Researcher: The target is a Lon N-terminal domain-containing protein from a Synergistaceae bacterium, possibly a single domain of it: MQNDFRGMLAPIFELKEGPFLLVPVFVVPVEIFSRGMMTRTSYSFHAAIVDAVNGQVTLLPQKSVVVLETELPGGKRLEPRVPRERAVDLAEEAARLVGKGKWTGALRYNSVMVDQERVRSTWRVWKIEGECLVDSATGRRENLGSLVAALLGEAGNPPDSSEP

The starting design is an 88-residue minibinder: SDDEEISAEEIIELMAELQELEVRLENSDGDDTPEIQRMIKEVKEFLREVVEAKKNGGNPEVVKKLRKKYEKIRLSLSELKSRLERRQ

Structure prediction before any mutation:
Amino acid sequence: MQNDFRGMLAPIFELKEGPFLLVPVFVVPVEIFSRGMMTRTSYSFHAAIVDAVNGQVTLLPQKSVVVLETELPGGKRLEPRVPRERAVDLAEEAARLVGKGKWTGALRYNSVMVDQERVRSTWRVWKIEGECLVDSATGRRENLGSLVAALLGEAGNPPDSSEP
Amino acid sequence: SDDEEISAEEIIELMAELQELEVRLENSDGDDTPEIQRMIKEVKEFLREVVEAKKNGGNPEVVKKLRKKYEKIRLSLSELKSRLERRQ
């Protein structure tokens, strides 16, 4: 599985000093065609970043997701557990929900197209800073204890959120 | 040093080892399953202990205990990997 994962999501800061954690991810290009009875048809390009370890999906504008074909920094690599086909399914599910509110969801229909030929298997690089991990592609921070709890399947305390 | 808290790097390494063991368990054909399951349980319990200790601050007695336990777990992991490779 590791041999299929190449390059990394482009960092927004230099990866000079470790330690790093490397998480395998799929980048699934999705096209979302939204049509509503009272709204104009809209068409948008997204990329679904599917965590190959736990299946979590982050949907971002396609232009904000860049994969660099470059050598990885040193660090610990997690093993992928989510197969590519499952990642595509998860990406579609997430994309179908984009822009749906209580009222707009009833009035809008999302058609989703996945570009399966452009699905990429790559690495998300987290920088370890004290008790936190920083996603190098977005700058988002996660508490290490919360990540351990999530890995162990323990739901009990909400994670400490440092995102605005 | 042997008296230092378990570092973030060490925790991440054990998480990676745990993931590797879980993959091996999924691919196991039966004979190694109890050994792999036991090691997974030990690593999970240790990780819980480490996280709990970090919440409660740096009690020197707990730090020493966890450091010794960490070294024991690393040796057990190394032994298990060697046994699994010989059976392959």
């Amino acid at each position: 599985m590791q041999n299929d994962f190449r390059g990394m999501l482009a960092p927004i800061f230099e990866l000079k000093e470790g330690p790093f954690l490397l998480v395998p991810v799929f980048v699934v290009p999705v096209e979302i065609f939204s049509r509503g009875m009272m709204t104009r048809t809209s068409y948008s390009f997204h990329a679904a970043i599917v965590d190959a370890v736990n299946g979590q999906v982050t949907l971002l504008p396609q232009k904000s997701v860049v994969v660099l074909e470059t050598e990885l920094p040193g660090g610990k690599r997690l093993e992928p557990r989510v197969p590519r086909e499952r990642a595509v399914d998860l990406a579609e599910e997430a994309a179908r929900l984009v822009g749906k509110g209580k009222w707009t969801g009833a009035l809008r229909y999302n058609s989703v197209m996945v570009d399966q030929e452009r699905v990429r298997s790559t690495w998300r690089v987290w920088k370890i800073e004290g008790e936190c991990l920083v996603d190098s592609a977005t700058g988002r921070r996660e508490n290490l204890g919360s990540l351990v709890a999530a890995l162990l399947g323990e739901a009990g305390n909400p994670p400490d959120s440092s995102e605005p | 040093s042997d008296d230092e808290e378990i570092s973030a790097e060490e925790i991440i390494e054990l998480m990676a080892e745990l993931q590797e063991l879980e993959v091996r368990l999924e691919n196991s054909d039966g004979d190694d399953t109890p050994e792999i399951q036991r090691m997974i349980k030990e690593v999970k319990e240790f990780l819980r202990e480490v996280v709990e200790a970090k919440k409660n601050g740096g009690n020197p007695e707990v730090v020493k205990k966890l450091r010794k336990k960490y070294e024991k777990i690393r040796l057990s992991l190394s032994e298990l990997k060697s046994r699994l490779e010989r059976r392959q």

Where does it sit?

Modeller: All structures and outcomes here come from computation, not measurement. The binder's first two helices lie against a hydrophobic target helix bearing L144, V148, L151 and L152. Helix 1 also reaches the target's strand residues L21 and I128 and a loop carrying K76, L78, E79 and R81.

Researcher: What does R48H/V51Y do in the binder's helix 2?

Modeller: Predicted affinity falls. In the starting design, R48 forms a salt bridge with target E154, and V51 rests against target G145 and V148. The variant has no reliable pose. Histidine is shorter than arginine and mostly uncharged, and tyrosine may be too bulky, so either could be responsible.

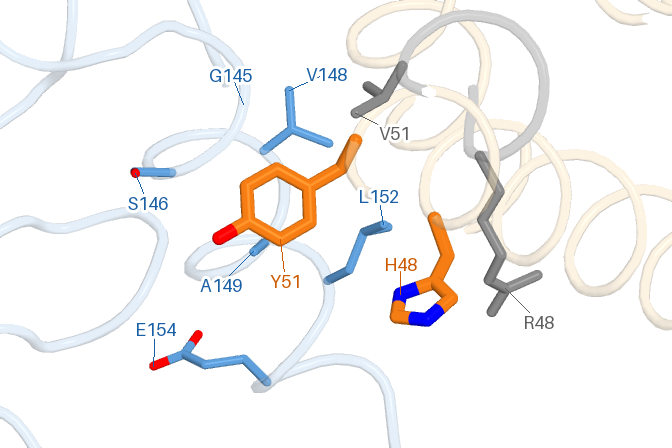
R48H/V51Y near target G145, V148 and E154, with old side chains gray, new ones orange and target residues blue. The close-ups each come from a single predicted structure, whose polar contacts are dashed; the text goes by what most predictions agree on, which may be fewer bonds.

Researcher: And I12F/E13A, in helix 1?

Modeller: It scores below the start. I12 nestles among target L21, K76, I128 and L144, while E13 pairs with K76. The model cannot place the variant with confidence. The ring may crowd that hollow, and alanine has no charge to offer, but the effects cannot be separated.

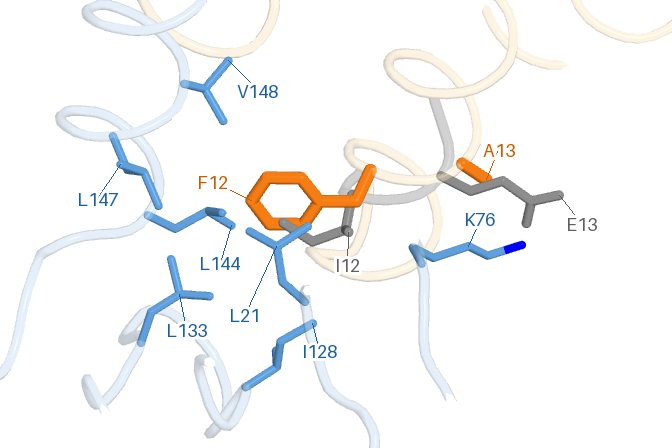
I12F/E13A with target L21, K76, I128 and L144.

Researcher: How does Q19Y/L47Y fare?

Modeller: It is much less likely to bind, by the model. Q19 lies against target L78 and L151, and L47, in helix 2, only grazes target V148 and L152. The new pose is uncertain, though there may simply be too little room for the aromatic rings.

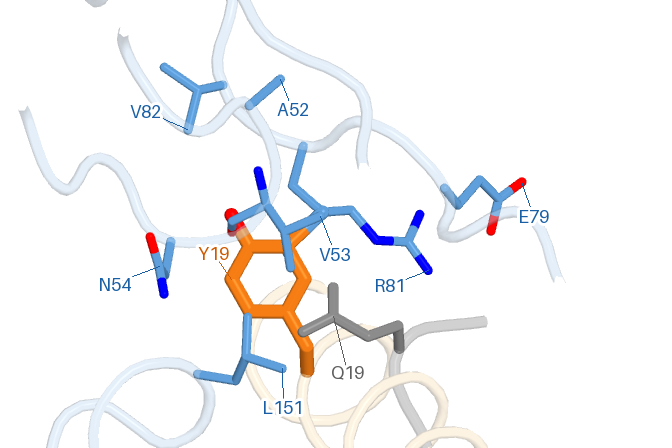
Q19Y with target V53, E79, R81 and L151.

Researcher: What about I12V/A16N?

Modeller: The pair is predicted to impair binding, and no dependable pose emerges. Valine trims the side chain facing target L21 and I128. Asparagine puts a larger polar group where A16 meets target K76, and it suits helices less well. Neither can be blamed individually.

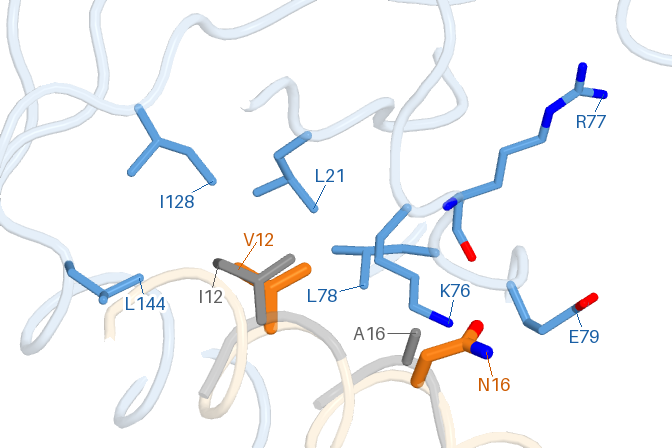
I12V/A16N with target L21, K76, I128 and L144.

Researcher: What happens with E13P alone?

Modeller: Predicted affinity falls, and the binder's placement becomes unclear. Proline cannot keep the salt bridge to target K76, and it lacks the backbone NH that normally bonds within a helix. Lost contact or local distortion could explain the result.

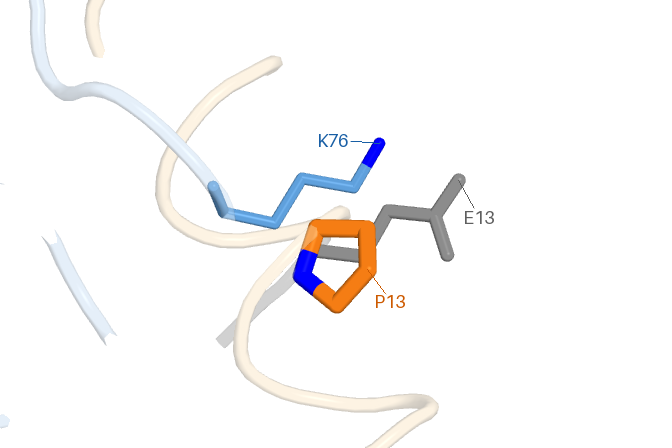
E13P laid onto the earlier design's pose, beside target K76.

Researcher: And E9L, near the start of helix 1?

Modeller: It scores level with the starting design, which is retained. Leucine touches target P19 just as glutamate does, suggesting that this contact needs no negative charge and gains little from extra hydrophobicity.

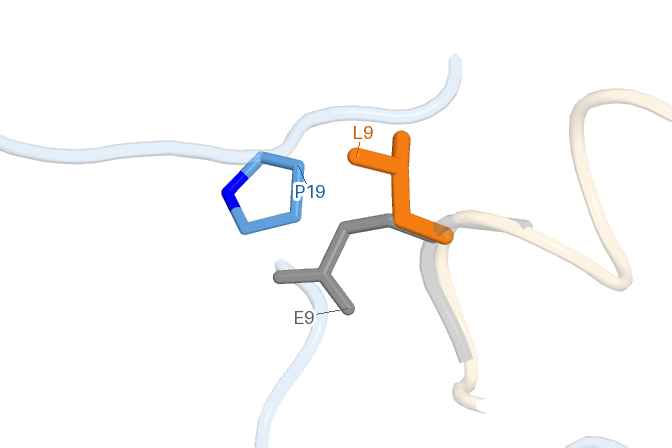
E9L beside target P19.

Researcher: What does the model make of M15K/L47F?

Modeller: Predicted affinity drops sharply, with no trustworthy pose. M15 sits on target V148 and L151, a nonpolar surface where lysine's charge would probably be costly. Phenylalanine also adds bulk at 47, again alongside another substitution, so its share is unknown.

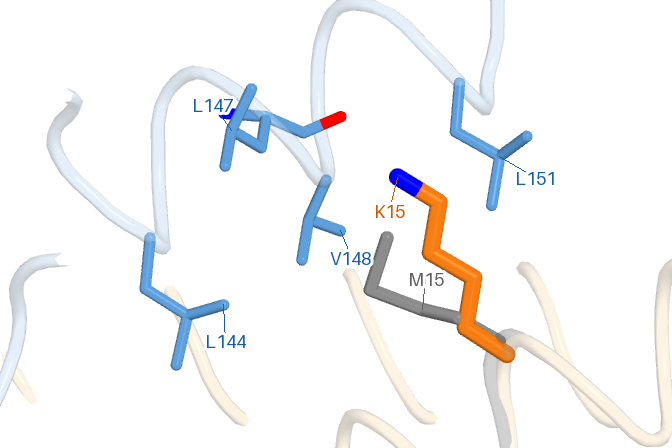
M15K laid onto the earlier design's pose, with target L144, L147, V148 and L151.

Researcher: How about E13K/E22D?

Modeller: This design is less likely to bind, by the model, and its position is unresolved. The original glutamates form salt bridges with target K76 and R81, respectively. Lysine at 13 could repel K76, while the shorter aspartate may struggle to reach R81.

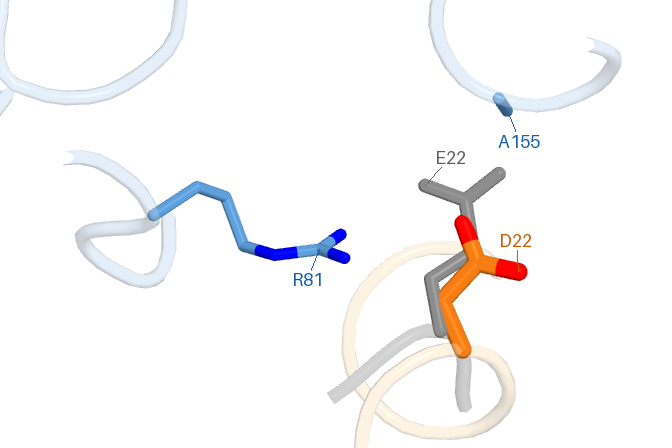
E22D with target R81 and A155.

Researcher: What comes of R24A/K44R?

Modeller: It is predicted to improve binding and becomes the best design so far. Position 24, in helix 1, has no lasting target contact before or after. In helix 2, K44 merely leans on target L152, whereas R44 also hydrogen bonds to that residue's backbone and touches target N157. Binder L47 settles against L152 too. The new bond is a plausible cause, though R24A may contribute.

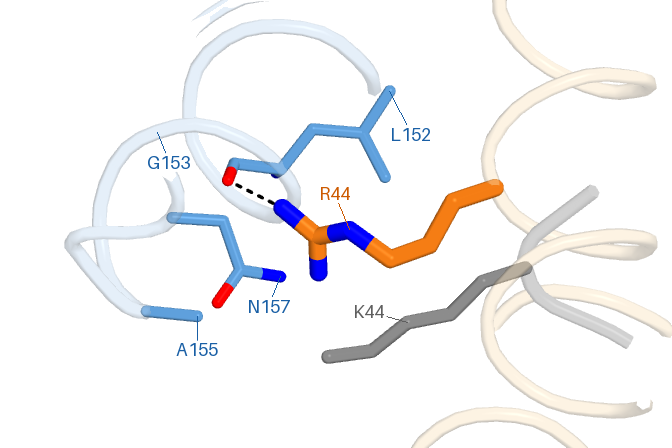
K44R with target L152, G153, A155 and N157.

Researcher: With those carried forward, what does K54H do?

Modeller: It scores far below the best design so far. In that design, K54 in helix 2 forms a salt bridge with target E131. The variant yields no convincing pose, and histidine probably lacks the reach and charge to keep the pairing.

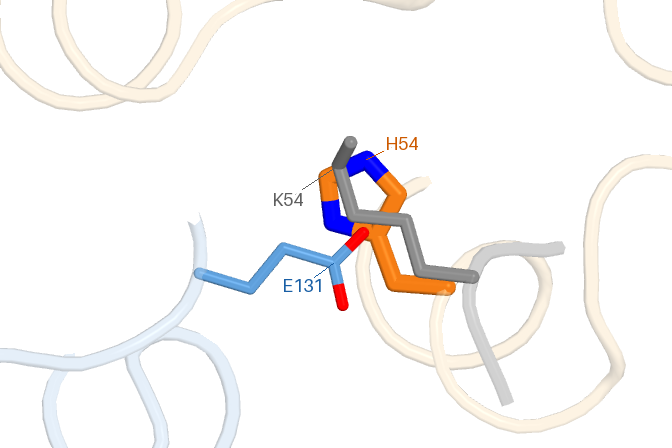
K54H beside target E131.

Researcher: And M15L/A16P?

Modeller: Predicted affinity is essentially unchanged, so neither is kept. M15 rests on target V148 and L151, but leucine only brushes L78 and L151. Proline at 16 contacts target L78 instead of K76, and binder E13 loses its salt bridge to K76. Evidently that bridge can be spared here, and proline is not disruptive everywhere in this helix.

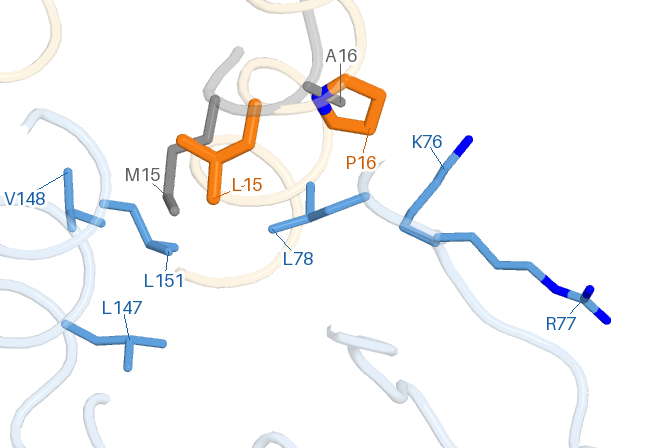
M15L/A16P with target K76, L78, V148 and L151.

Researcher: What about E9K/L18Q, both in helix 1?

Modeller: They are predicted to impair binding. Lysine at 9 lets go of target P19. L18 skims target L151 and L152, while the more polar glutamine skims only L152. Binder V23 gains contact with target E79, and the bridge from E13 to K76 disappears. The losses may add up, but no single one stands out.

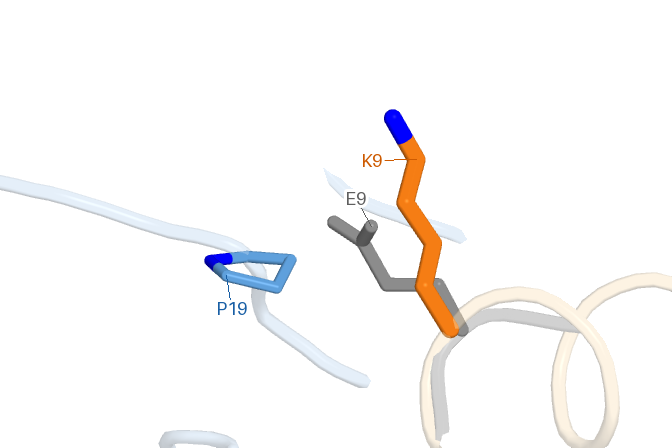
E9K beside target P19.

Researcher: How does R44K/L47I compare?

Modeller: It scores below the best design so far. Lysine gives up arginine's hydrogen bond to target L152 and finds no stable contact, while isoleucine at 47 still touches L152. Binder A8 replaces I11 and I12 against target L144. This fits a role for R44, without isolating it.

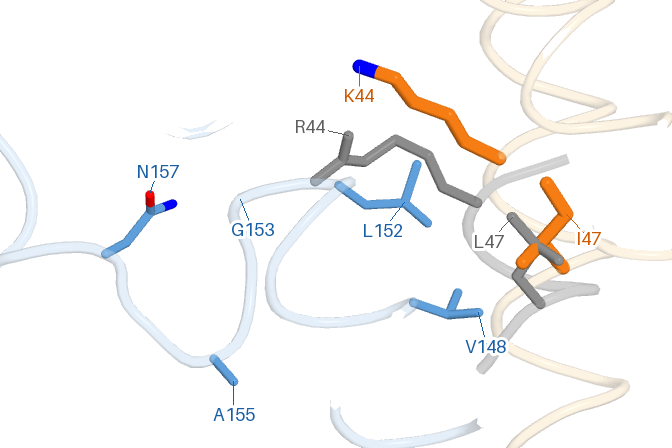
R44K/L47I with target V148, L152 and N157.

Researcher: And Q19N?

Modeller: Predicted affinity rises, making this the best design so far. Both amides contact target L78 and E79 and hydrogen bond to the E79 backbone. The shorter one may draw the helix toward that loop: binder E22 and V23 now lie against target R81. Yet binder E20 nears the like-charged E79, I12 leaves target L21 and L47 leaves target L152, so the contacts only partly explain the gain.

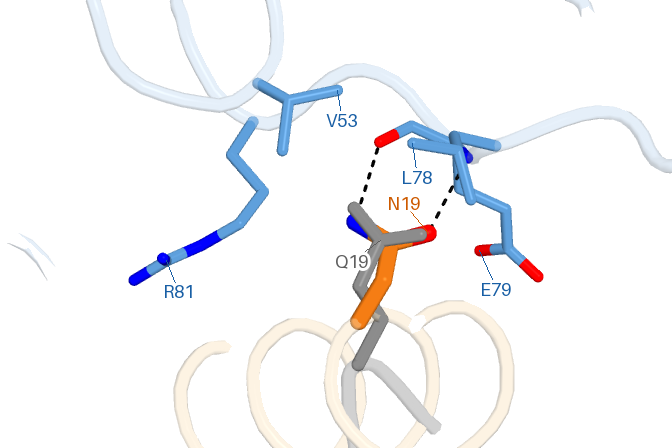
Q19N with target L78, E79 and R81.

Researcher: Keeping N19, what does I11P/E13D do?

Modeller: It is far less likely to bind, by the model. Proline at 11 still touches target L144, and aspartate keeps the salt bridge to target K76 but not glutamate's packing against it. Binder V23 and K54 lose their packing on target R81 and E131, respectively. Both new residues are poor helix formers, which might shift the wider interface.

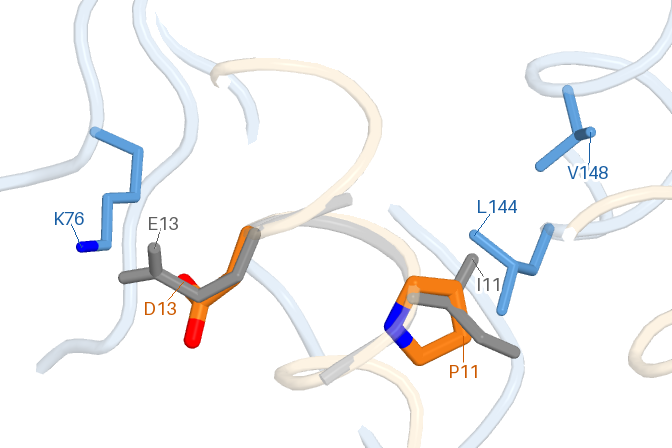
I11P/E13D with target K76, L144 and V148.

Researcher: What about E22Q?

Modeller: It scores about the same and is not adopted. Glutamine trades the salt bridge with target R81 for a hydrogen bond and stays against it, although binder V23 loses touch with R81. A neutral polar partner seems sufficient there.

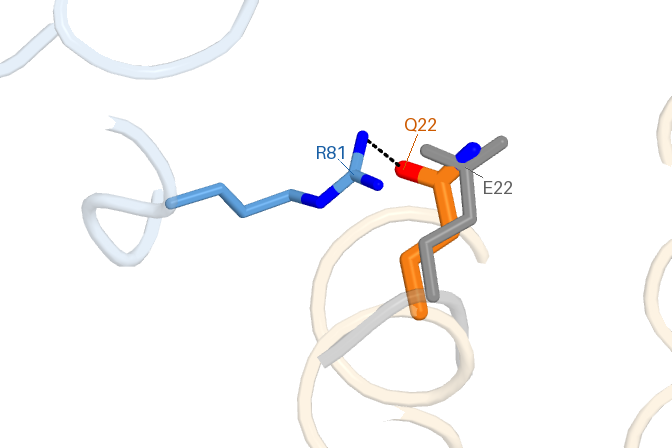
E22Q beside target R81.

Researcher: And R44Y?

Modeller: Predicted affinity falls. Tyrosine still lies against target L152 but makes no hydrogen bond to its backbone, and binder I12 regaining target L21 does not compensate. This single substitution supports the idea that arginine's bond matters beyond packing.

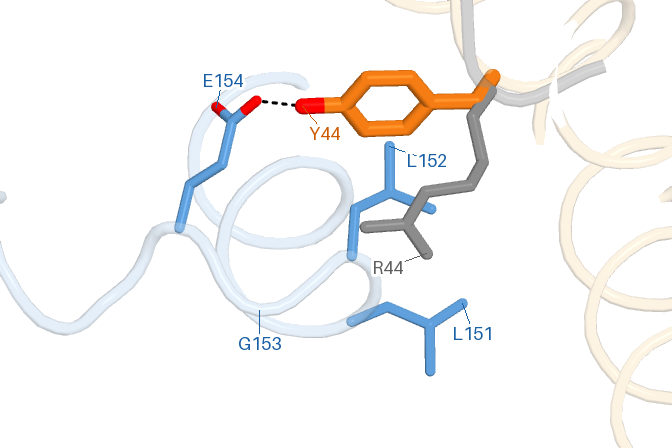
R44Y with target L151, L152, G153 and E154.

Researcher: What does I11V/I12V do?

Modeller: It is predicted to improve binding, and both are kept. V11 holds the contact with target L144. V12 gives up L144, retains target K76 and I128, and picks up L21. Smaller branched side chains may seat the helix more snugly, though neither earns the credit alone. Since I12V also appears in the lower-scoring pair with A16N, its effect may depend on its neighbours, or A16N may account for that loss.

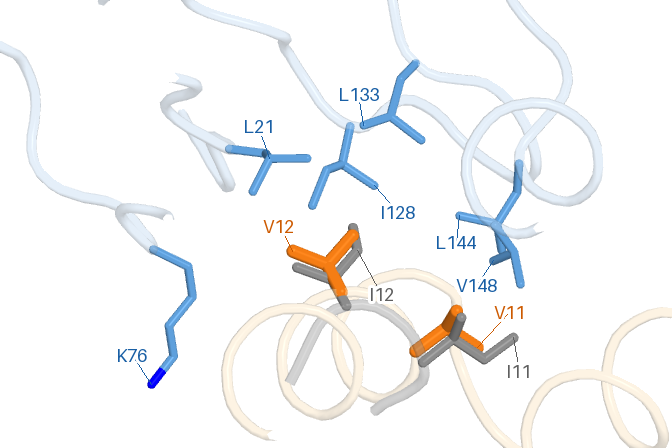
I11V/I12V with target L21, K76, I128 and L144.

Researcher: Which design is best overall?

Modeller: That one, carrying I11V/I12V/Q19N/R24A/K44R. It scores far above the start, with a confidently predicted interface. Its sequence is: SDDEEISAEEVVELMAELNELEVALENSDGDDTPEIQRMIKEVREFLREVVEAKKNGGNPEVVKKLRKKYEKIRLSLSELKSRLERRQ

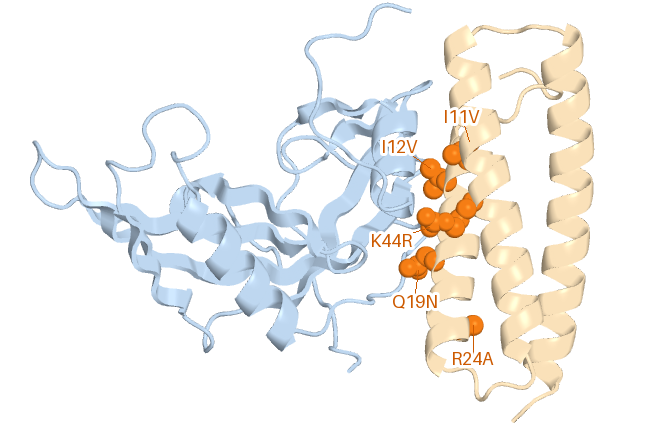
The final complex, with target pale blue, binder pale orange and side chains that differ from the start as orange spheres.

Researcher: So what does this target want from a binder?

Modeller: The predictions favor a modestly sized hydrophobic core: valines at binder 11 and 12 against target L144, L21 and I128, with M15, L18 and V51 along the target helix around V148 and L151. Around it, they favor asparagine at 19 and arginine at 44, bonding to the backbones of target E79 and L152, and lysine at 54 facing target E131. The best design also pairs R48 with target E154, and E22 and E26 with target R81, though glutamine serves at 22. Glutamate at 13 stays against target K76, even without a salt bridge.

The predictions disfavor proline at 13, tyrosine at 44 and histidine at 54. Aromatic rings at 12, 19, 47 or 51, lysine at 15 and proline at 11 also look worth avoiding, but that evidence comes only from paired substitutions.